# Minibinder variants against a thioesterase domain-containing protein

The target is a thioesterase domain-containing protein.

Target sequence: MSQGHPILAGDHTSRWMGITVDRAEYGHAQIRMTLREEMLNGFGIAHGGMVFAFADTCFALACNDPAGDGSTITVASGVDINFIASAHRGQELTAVGTVRAQAGRSGVYDIQVTAEGRLVAEFRGRSRTIPNPALRAATPAERPDEVPAGAPAEQPVLQPAQPSAPQPEEV

Starting binder sequence: GKTYIYEIEAKADEPSEEAEEAKDEFDQMILKQLEKGKVKNKEDLKALVEKYSKEVEEKAKFVKGLKFELVKIIEN

The predicted pose of the binder on its target:
């Protein structure tokens, strides 16, 4: 039984949410989490953003092949979510993600979130596969003529596929 | 029903910003058809790949070796 998908190794958000992975394979994922008090909105029910983040992790697990070599990552290019029913503190949520269609670097995935069997949300993710930006730091195409001795070494940060990749900020 | 994961090889002789823009355009054309449910089998996808490859290659004709090809099908 696989104990983890590579994209989870640096995923502090999923660790904070206490996500347990039941199944993670290319095109199909199933995960669980228990809804904690910190995840409630001001009405005392599951915060929509927490339900979204949970479904989004499932999406990332389904659209990124755990046997991949890390040269690419698959990220969200757009998502829709419909919130169907409330979930309450202490309930266990399950998300099941399934590919609907994947062709080349484009995909469509459906994720259903349930609370102990009752439908809570439906999530549709549109994915795109891009070169892994963490590997660009090591490209040999940028060779300086002179490099001062003692320049700080920077490790590339391997970032797992994440929903809605942040906009890069230029300095 | 069955779903399929199709792999499309997108090639260019050398990396470039123009090559990546062409690949992105191709990907968006494919995504739109996936969302519309227009890809029901490999023959549908092959026809779309040939059509969109031709359109993108013509627009980016200075990108050497630009080519899109359906290479693999995984039944899921």
């Amino acid at each position: 039984m696989s104990q983890g998908h590579p994209i989870l190794a640096g995923d502090h958000t999923s660790r904070w949410m206490g996500i347990t992975v039941d199944r993670a394979e290319y095109g199909h994922a199933q995960i669980r989490m228990t809804l904690r008090e910190e995840m409630l909105n001001g009405f005392g029910i599951a915060h929509g953003g927490m339900v979204f983040a949970f479904a989004d992790t499932c999406f990332a697990l389904a659209c990124n092949d755990p046997a991949g070599d890390g040269s690419t990552i698959t990220v969200a290019s757009g998502v829709d979510i419909n919130f169907i029913a409330s979930a309450h503190r202490g309930q266990e949520l399950t998300a099941v993600g399934t590919v609907r269609a994947q062709a080349g670097r484009s995909g469509v995935y459906d994720i259903q979130v349930t609370a102990e069997g009752r439908l809570v949300a439906e999530f549709r993710g549109r994915s795109r596969t891009i070169p892994n930006p963490a590997l660009r730091a090591a490209t040999p195409a940028e060779r300086p003529d002179e490099v001062p001795a003692g320049a700080p070494a920077e490790q590339p940060v391997l970032q797992p596929a994440q929903p809605s990749a942040p906009q890069p900020e230029e300095v | 029903g069955k779903t399929y994961i199709y792999e499309i090889e997108a090639k260019a002789d050398e990396p470039s910003e123009e090559a990546e823009e062409a690949k992105d355009e191709f990907d968006q054309m494919i995504l739109k058809q996936l969302e519309k449910g227009k890809v029901k089998n490999k023959e549908d996808l092959k026809a779309l790949v040939e059509k969109y490859s031709k359109e993108v290659e013509e627009k980016a004709k200075f990108v050497k070796g630009l080519k899109f090809e359906l290479v693999k099908i995984i039944e899921n």

Every structure and outcome here is a computed prediction, and none has been tested by experiment.

## The binder's first helix and first strand

Q: Were the binder to carry glutamate in place of Lys23 and glutamine in place of Asn76, how would it fare?

A: Likely worse than the starting design, which remains the baseline. Lys23, on the first helix, rests against target Arg105, while Asn76, on the second strand, only grazes target Tyr26, Gly27 and Val99. The variant cannot be placed reliably on the target, so its new contacts are unknown.

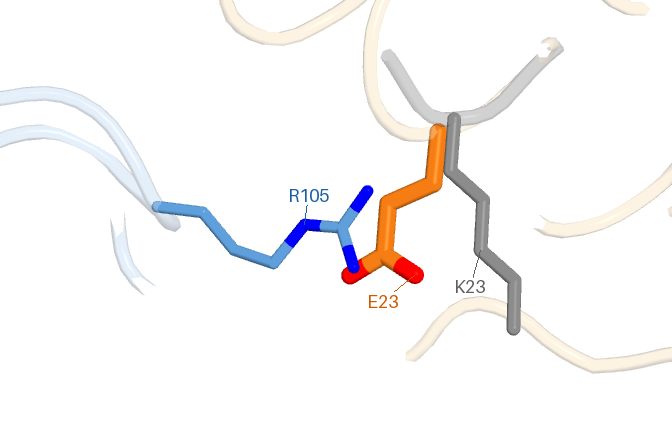
Glutamate (orange) in place of Lys23 (gray), overlaid on the baseline pose, with target Arg105 in blue. These views use one predicted model apiece and draw its polar contacts as dashes; some don't hold up in repeat predictions, and the text doesn't count them.

Q: Should I expect tryptophan in place of Tyr6 and aspartate in place of Lys23 to boost binding?

A: No, expect a decline. Binder Tyr6, on the first strand, forms backbone hydrogen bonds with target Gln102 and Gly104 and lies against Ala103. A short aspartate may lose the lysine's packing against target Arg105, but no dependable pose emerges, and either mutation could be responsible.

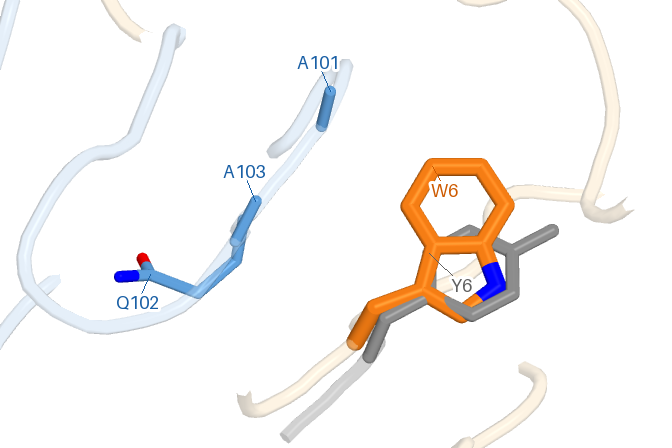
Tryptophan in place of Tyr6, with target Ala101, Gln102 and Ala103.

Q: Suppose the binder had arginine in place of Ile5 and valine in place of Leu34. Would it be a poorer binder?

A: Yes, it is predicted to be poorer. Ile5 nestles against target Tyr26, Val99 and Gln102, and Leu34 covers target Ala101 through Ala103 and Ser106. The variant's placement is uncertain, but adding charge to one hydrophobic contact and shortening another could loosen both.

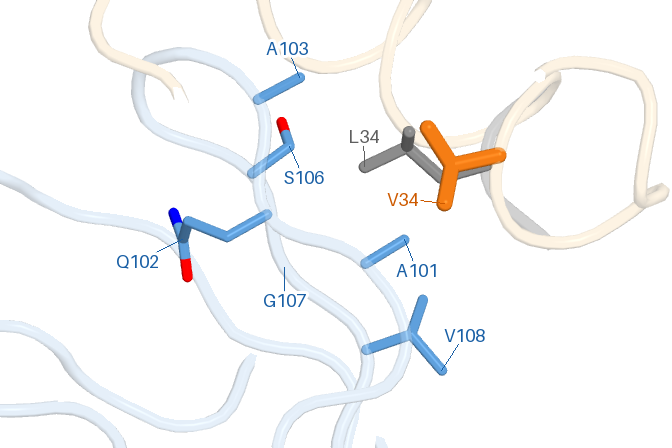
Valine in place of Leu34, overlaid on the baseline pose, with target Ala101 to Ala103 and Ser106 to Val108.

Q: With serine in place of Ile5 and tyrosine in place of Glu35, does the binder gain or lose affinity?

A: It loses predicted affinity. Binder Glu35 leans on target Arg126 and forms a salt bridge with it, which neutral tyrosine cannot do. Serine also offers much less packing surface than isoleucine. Either loss could matter, though there is no reliable pose to confirm it.

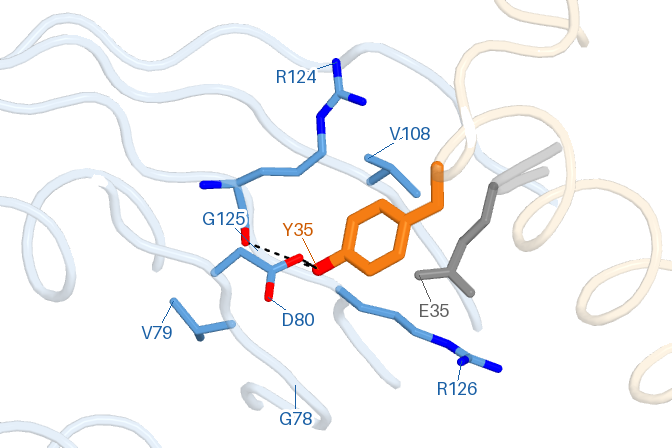
Tyrosine in place of Glu35, with target residues including Asp80, Val108, Arg124 and Arg126.

Q: Would phenylalanine in place of Tyr6 and alanine in place of Lys23 disrupt binding?

A: Yes, modelled binding weakens, and the pose is unresolved. Phenylalanine keeps the ring but drops the hydroxyl, while alanine removes most of the side chain that meets target Arg105. All three variants replacing binder Lys23 have declined, which suggests it is useful, though each carries a second mutation.

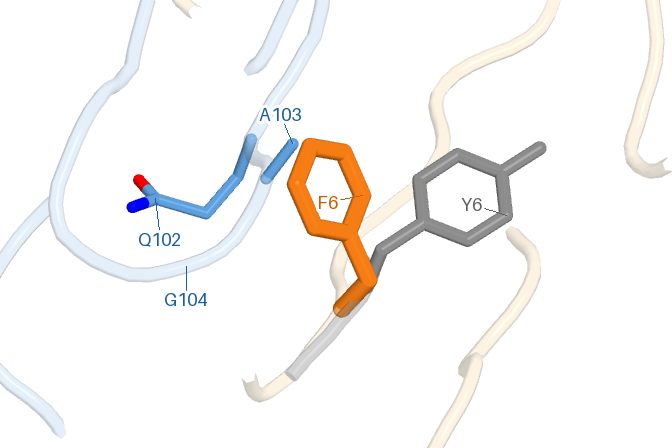
Phenylalanine in place of Tyr6, overlaid on the baseline pose, with target Gln102, Ala103 and Gly104.

Q: How would the binder fare with tryptophan in place of Tyr6 and leucine in place of Ile73?

A: Likely far better, and this variant becomes the baseline. Trp6 keeps the backbone hydrogen bond to target Gln102, gives up the one to Gly104, and covers Ala101 as well as Ala103. Binder position 73 makes no lasting target contact with either side chain.

The pose also shifts. Binder Thr3 gains a hydrogen bond to the backbone of target Val99, binder Tyr4 pairs its backbone with target Arg100, and binder Asp27 meets target Ala103. In exchange, binder Ile5 leaves target Tyr26 and Val99, and binder Ile8 leaves target Ala103.

Two small alanines plausibly leave room for a broad indole ring. Still, tryptophan cannot take sole credit: it is never tested alone, and it fares worse when paired with aspartate at position 23.

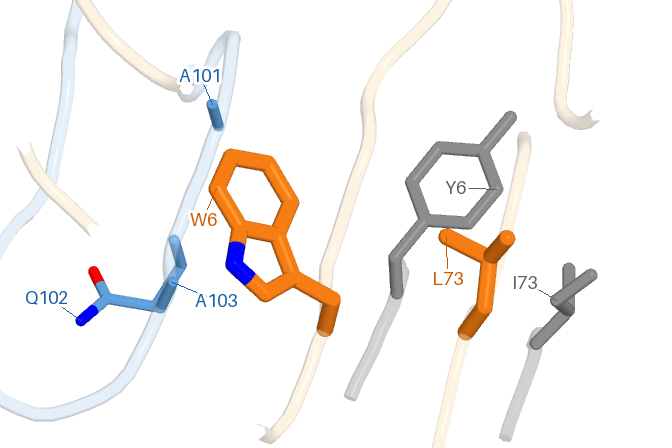
Tryptophan in place of Tyr6 and leucine in place of Ile73, with the old binder overlaid on the new pose and target Ala101 to Ala103 drawn.

## The strand pairing and the charged helix

Q: Should I expect a boost from isoleucine in place of Tyr4 and lysine in place of Glu17?

A: No, expect a steep decline. Binder Tyr4 forms backbone hydrogen bonds with target Arg100 and Gln102, whereas binder Glu17 has no stable target contact. Isoleucine could in principle make the same backbone bonds, and the variant has no trustworthy pose, so the contacts leave the drop unexplained.

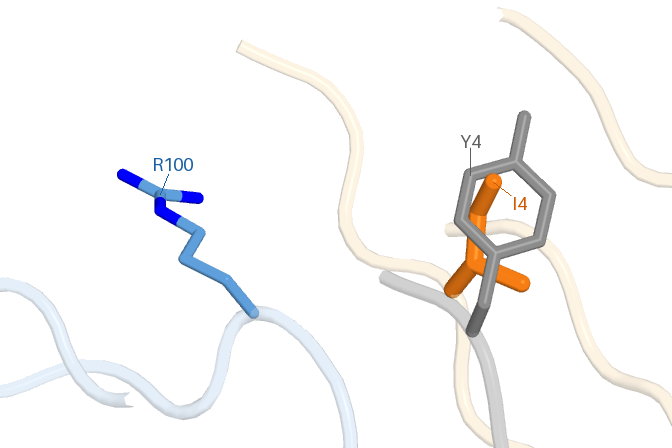
Isoleucine in place of Tyr4, with target Arg100.

Q: Suppose leucine stood in place of Tyr4 and glutamine in place of Glu35. Would the binder be poorer?

A: Yes, far poorer by prediction, with no clear placement. In the baseline, Glu35 lies against target Val108 and Arg126 and forms salt bridges with Arg124 and Arg126. Glutamine has similar reach but no charge. Losing the Tyr4 ring may also matter, since both variants lacking it fall sharply.

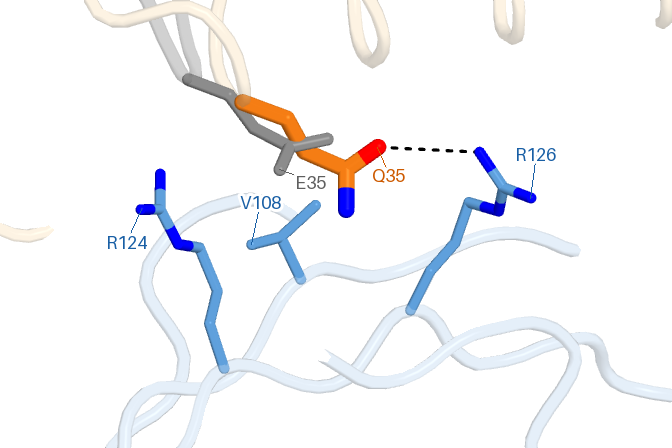
Glutamine in place of Glu35, with target Val108, Arg124 and Arg126.

Q: Does the variant with arginine in place of Glu17 and histidine in place of Glu21 gain or lose affinity?

A: It is computed to lose affinity. Neither position touches the target consistently, before or after, yet the pose moves and binder Glu35 loses its salt bridge to target Arg124. Removing two acids might reduce long-range attraction to this arginine-rich site.

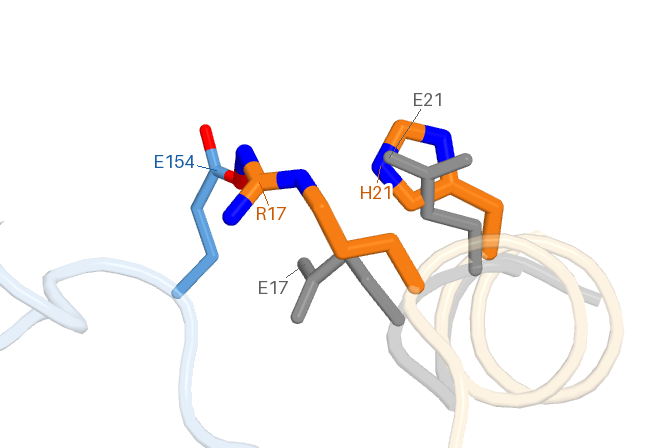
Arginine in place of Glu17 and histidine in place of Glu21, with the old binder overlaid on the new pose and target Glu154 drawn.

Q: Would arginine in place of Glu17 and methionine in place of Lys23 disrupt binding?

A: Yes, severe disruption is predicted, and no reliable pose remains. In this baseline, Lys23 only brushes target Gly104, and Glu17 has no regular partner on the target. Such sparse contacts do not explain so large a loss.

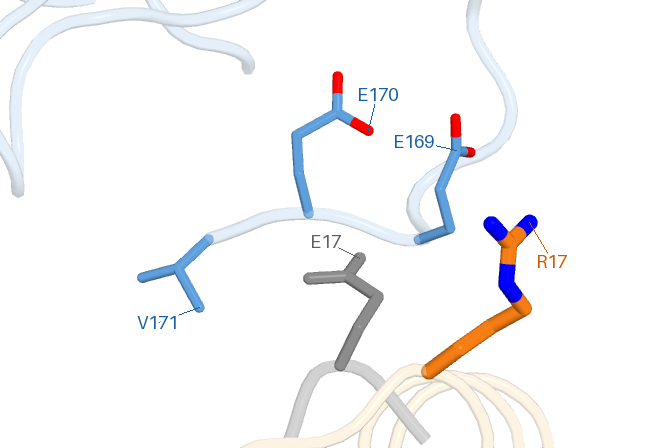
Arginine in place of Glu17, overlaid on the baseline pose, with target Glu169, Glu170 and Val171.

Q: Were the binder to carry phenylalanine in place of Glu17 and tyrosine in place of Glu21, how would it compare?

A: Likely far worse than the baseline. Like the glutamates, neither ring settles on the target. The binder shifts, and its Glu35 again loses the salt bridge to target Arg124. Basic and aromatic replacements both accompany declines, suggesting that these acids help indirectly, perhaps through overall charge or helix stability.

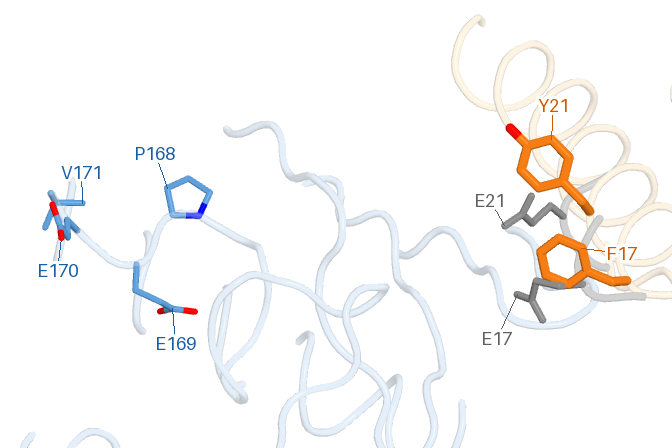
Phenylalanine in place of Glu17 and tyrosine in place of Glu21, with target Pro168 to Val171.

## Around target Gln102 and Ser106

Q: Should I expect arginine in place of Ile5 and glutamate in place of Gln28 to strengthen binding?

A: No, expect it to weaken. Arg5 trades the isoleucine's packing against target Gln102 for a hydrogen bond. Where Gln28 only skims target Ser106, Glu28 hydrogen-bonds to it and forms a salt bridge with target Arg128. However, the pose changes and binder Thr3 no longer packs against target Arg100. The new polar bonds may not repay the lost packing and the cost of shedding water.

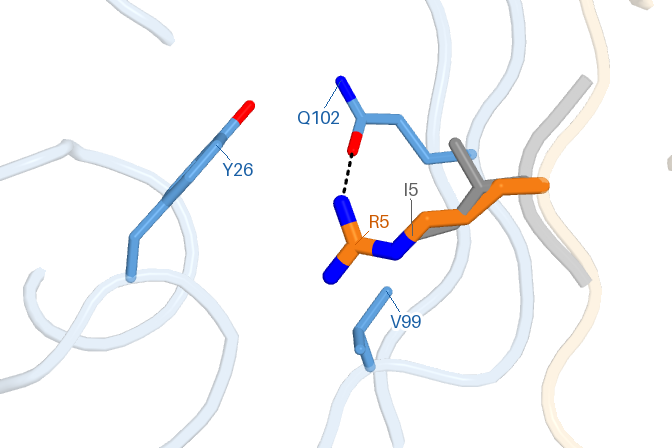
Arginine in place of Ile5, with target Tyr26, Val99 and Gln102.

Q: Suppose the binder had leucine in place of Ile5 and phenylalanine in place of Glu21. Would it bind more poorly?

A: Yes, much more poorly in the prediction, with no settled pose. Ile5 rests on target Gln102, while Glu21 makes no persistent contact. Isoleucine branches close to the backbone and favors strands more than leucine, arginine or serine, which could contribute to every decline involving position 5. The loss of Glu21 may matter just as much.

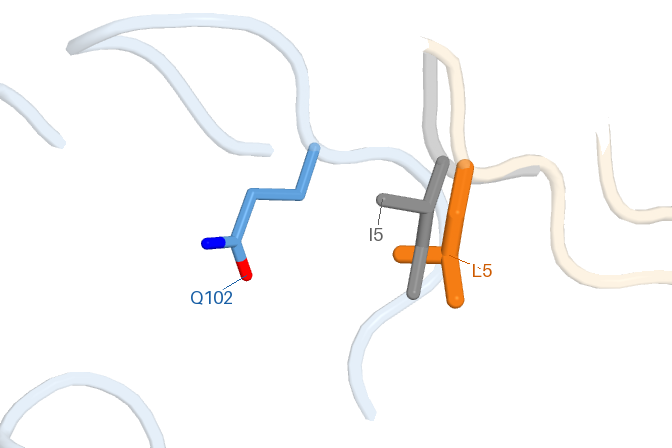
Leucine in place of Ile5, with target Gln102.

Q: With valine in place of Leu31 and aspartate in place of Glu35, is affinity gained or lost?

A: A large loss is predicted. Leu31 presses against target Ala101 and Ser106, whereas Val31 scarcely reaches target Ser106 and Val108. Asp35 keeps the salt bridges to target Arg124 and Arg126 and adds a backbone hydrogen bond with Arg124, but stops packing against Val108. The pose shifts, bringing binder Asp24 against target Arg105. Since the charge pairing survives, side-chain length probably matters at one or both positions.

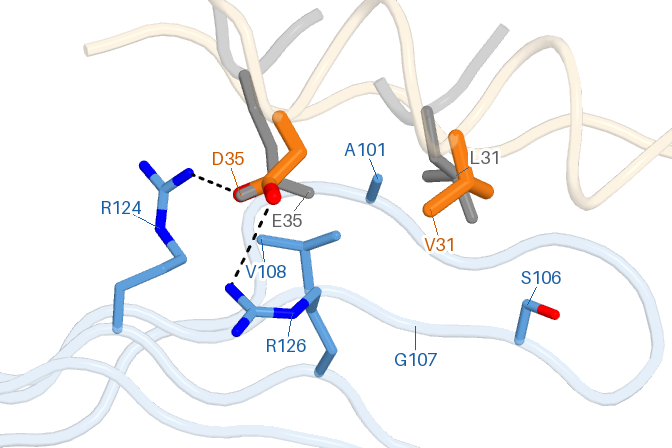
Valine in place of Leu31 and aspartate in place of Glu35, with target Ala101, Ser106, Val108, Arg124 and Arg126.

Q: Would leucine in place of both Gln28 and Lys38 disrupt binding?

A: No, predicted binding improves, and both mutations join the baseline. Leu28 touches target Ser106 only lightly, as the glutamine does, and binder position 38, in a loop, has no sustained contact either way. The pose shifts, but the contacts do not account for the gain. Leucine's preference for helices could help at position 28, as could carrying less positive charge toward a basic site.

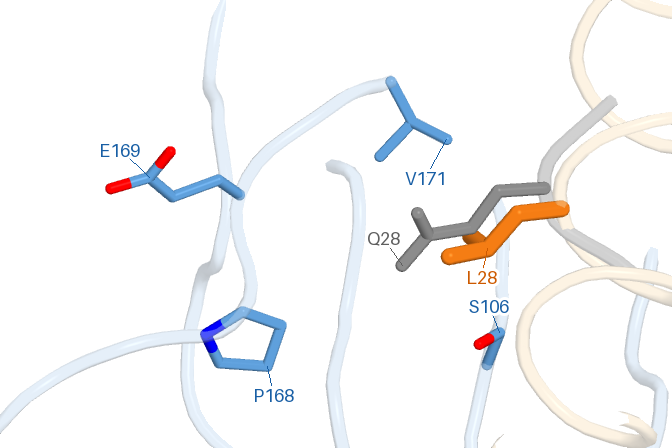
Leucine in place of Gln28, with target Ser106, Pro168, Glu169 and Val171.

Q: How would the binder fare with serine in place of Lys23 and isoleucine in place of Leu28?

A: Likely far worse than the baseline. Ser23 loses the lysine's faint contact with target Gly104, and Ile28 merely grazes target Ser106 and Arg128. These small differences explain little. Both new residues are less suited to a helix than those they replace, so the cost may lie within the binder.

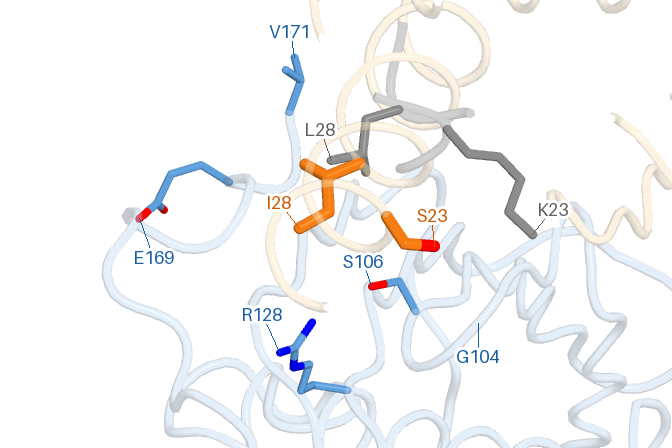
Serine in place of Lys23 and isoleucine in place of Leu28, with target Gly104, Ser106, Arg128, Glu169 and Val171.

## The whole interface

The best design carries tryptophan in place of Tyr6 and leucine in place of Gln28, Lys38 and Ile73. It is predicted to bind far better than the start, with a confidently modelled interface.

Final binder sequence: GKTYIWEIEAKADEPSEEAEEAKDEFDLMILKQLEKGLVKNKEDLKALVEKYSKEVEEKAKFVKGLKFELVKLIEN

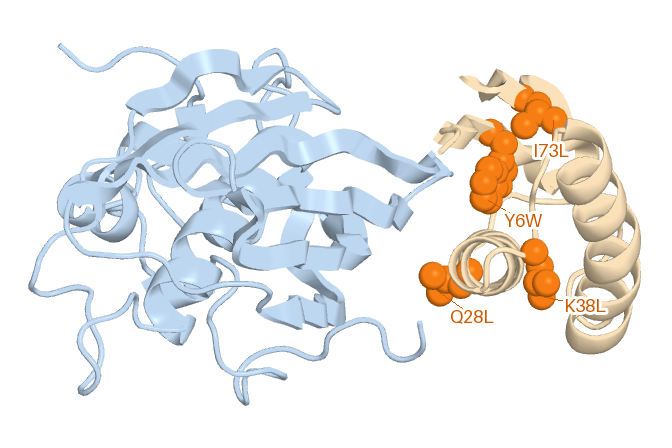
The final complex, with the target pale blue, the binder pale orange and side chains that differ from the start as orange spheres.

The predictions favor a binder strand that pairs its backbone with target Arg100 and Gln102. Along that strand, Thr3 meets target Val99 and Arg100, Tyr4 supplies backbone bonds, Ile5 lies against target Gln102, and a large aromatic, Trp6, covers target Ala101 and Ala103.

On the helix, they favor acids flanking full-length hydrophobic side chains. Binder Asp24 pairs with target Arg105 and Arg128, and binder Glu35 with target Arg124 and Arg126. Between them, the binder's Asp27 rests on target Ala103, its Leu31 on target Ser106 and Val108, and its Leu34 on target Ala101. Leucines at binder positions 28 and 38 are favored together despite little direct contact.

The predictions disfavor replacing binder Tyr4 or Ile5, shortening Leu31 or Leu34, and shortening or neutralizing Glu35. They also argue against changing binder Glu17, Glu21 and Lys23, however peripheral these look. Because every variant changes two residues, each preference is an inference from paired mutations.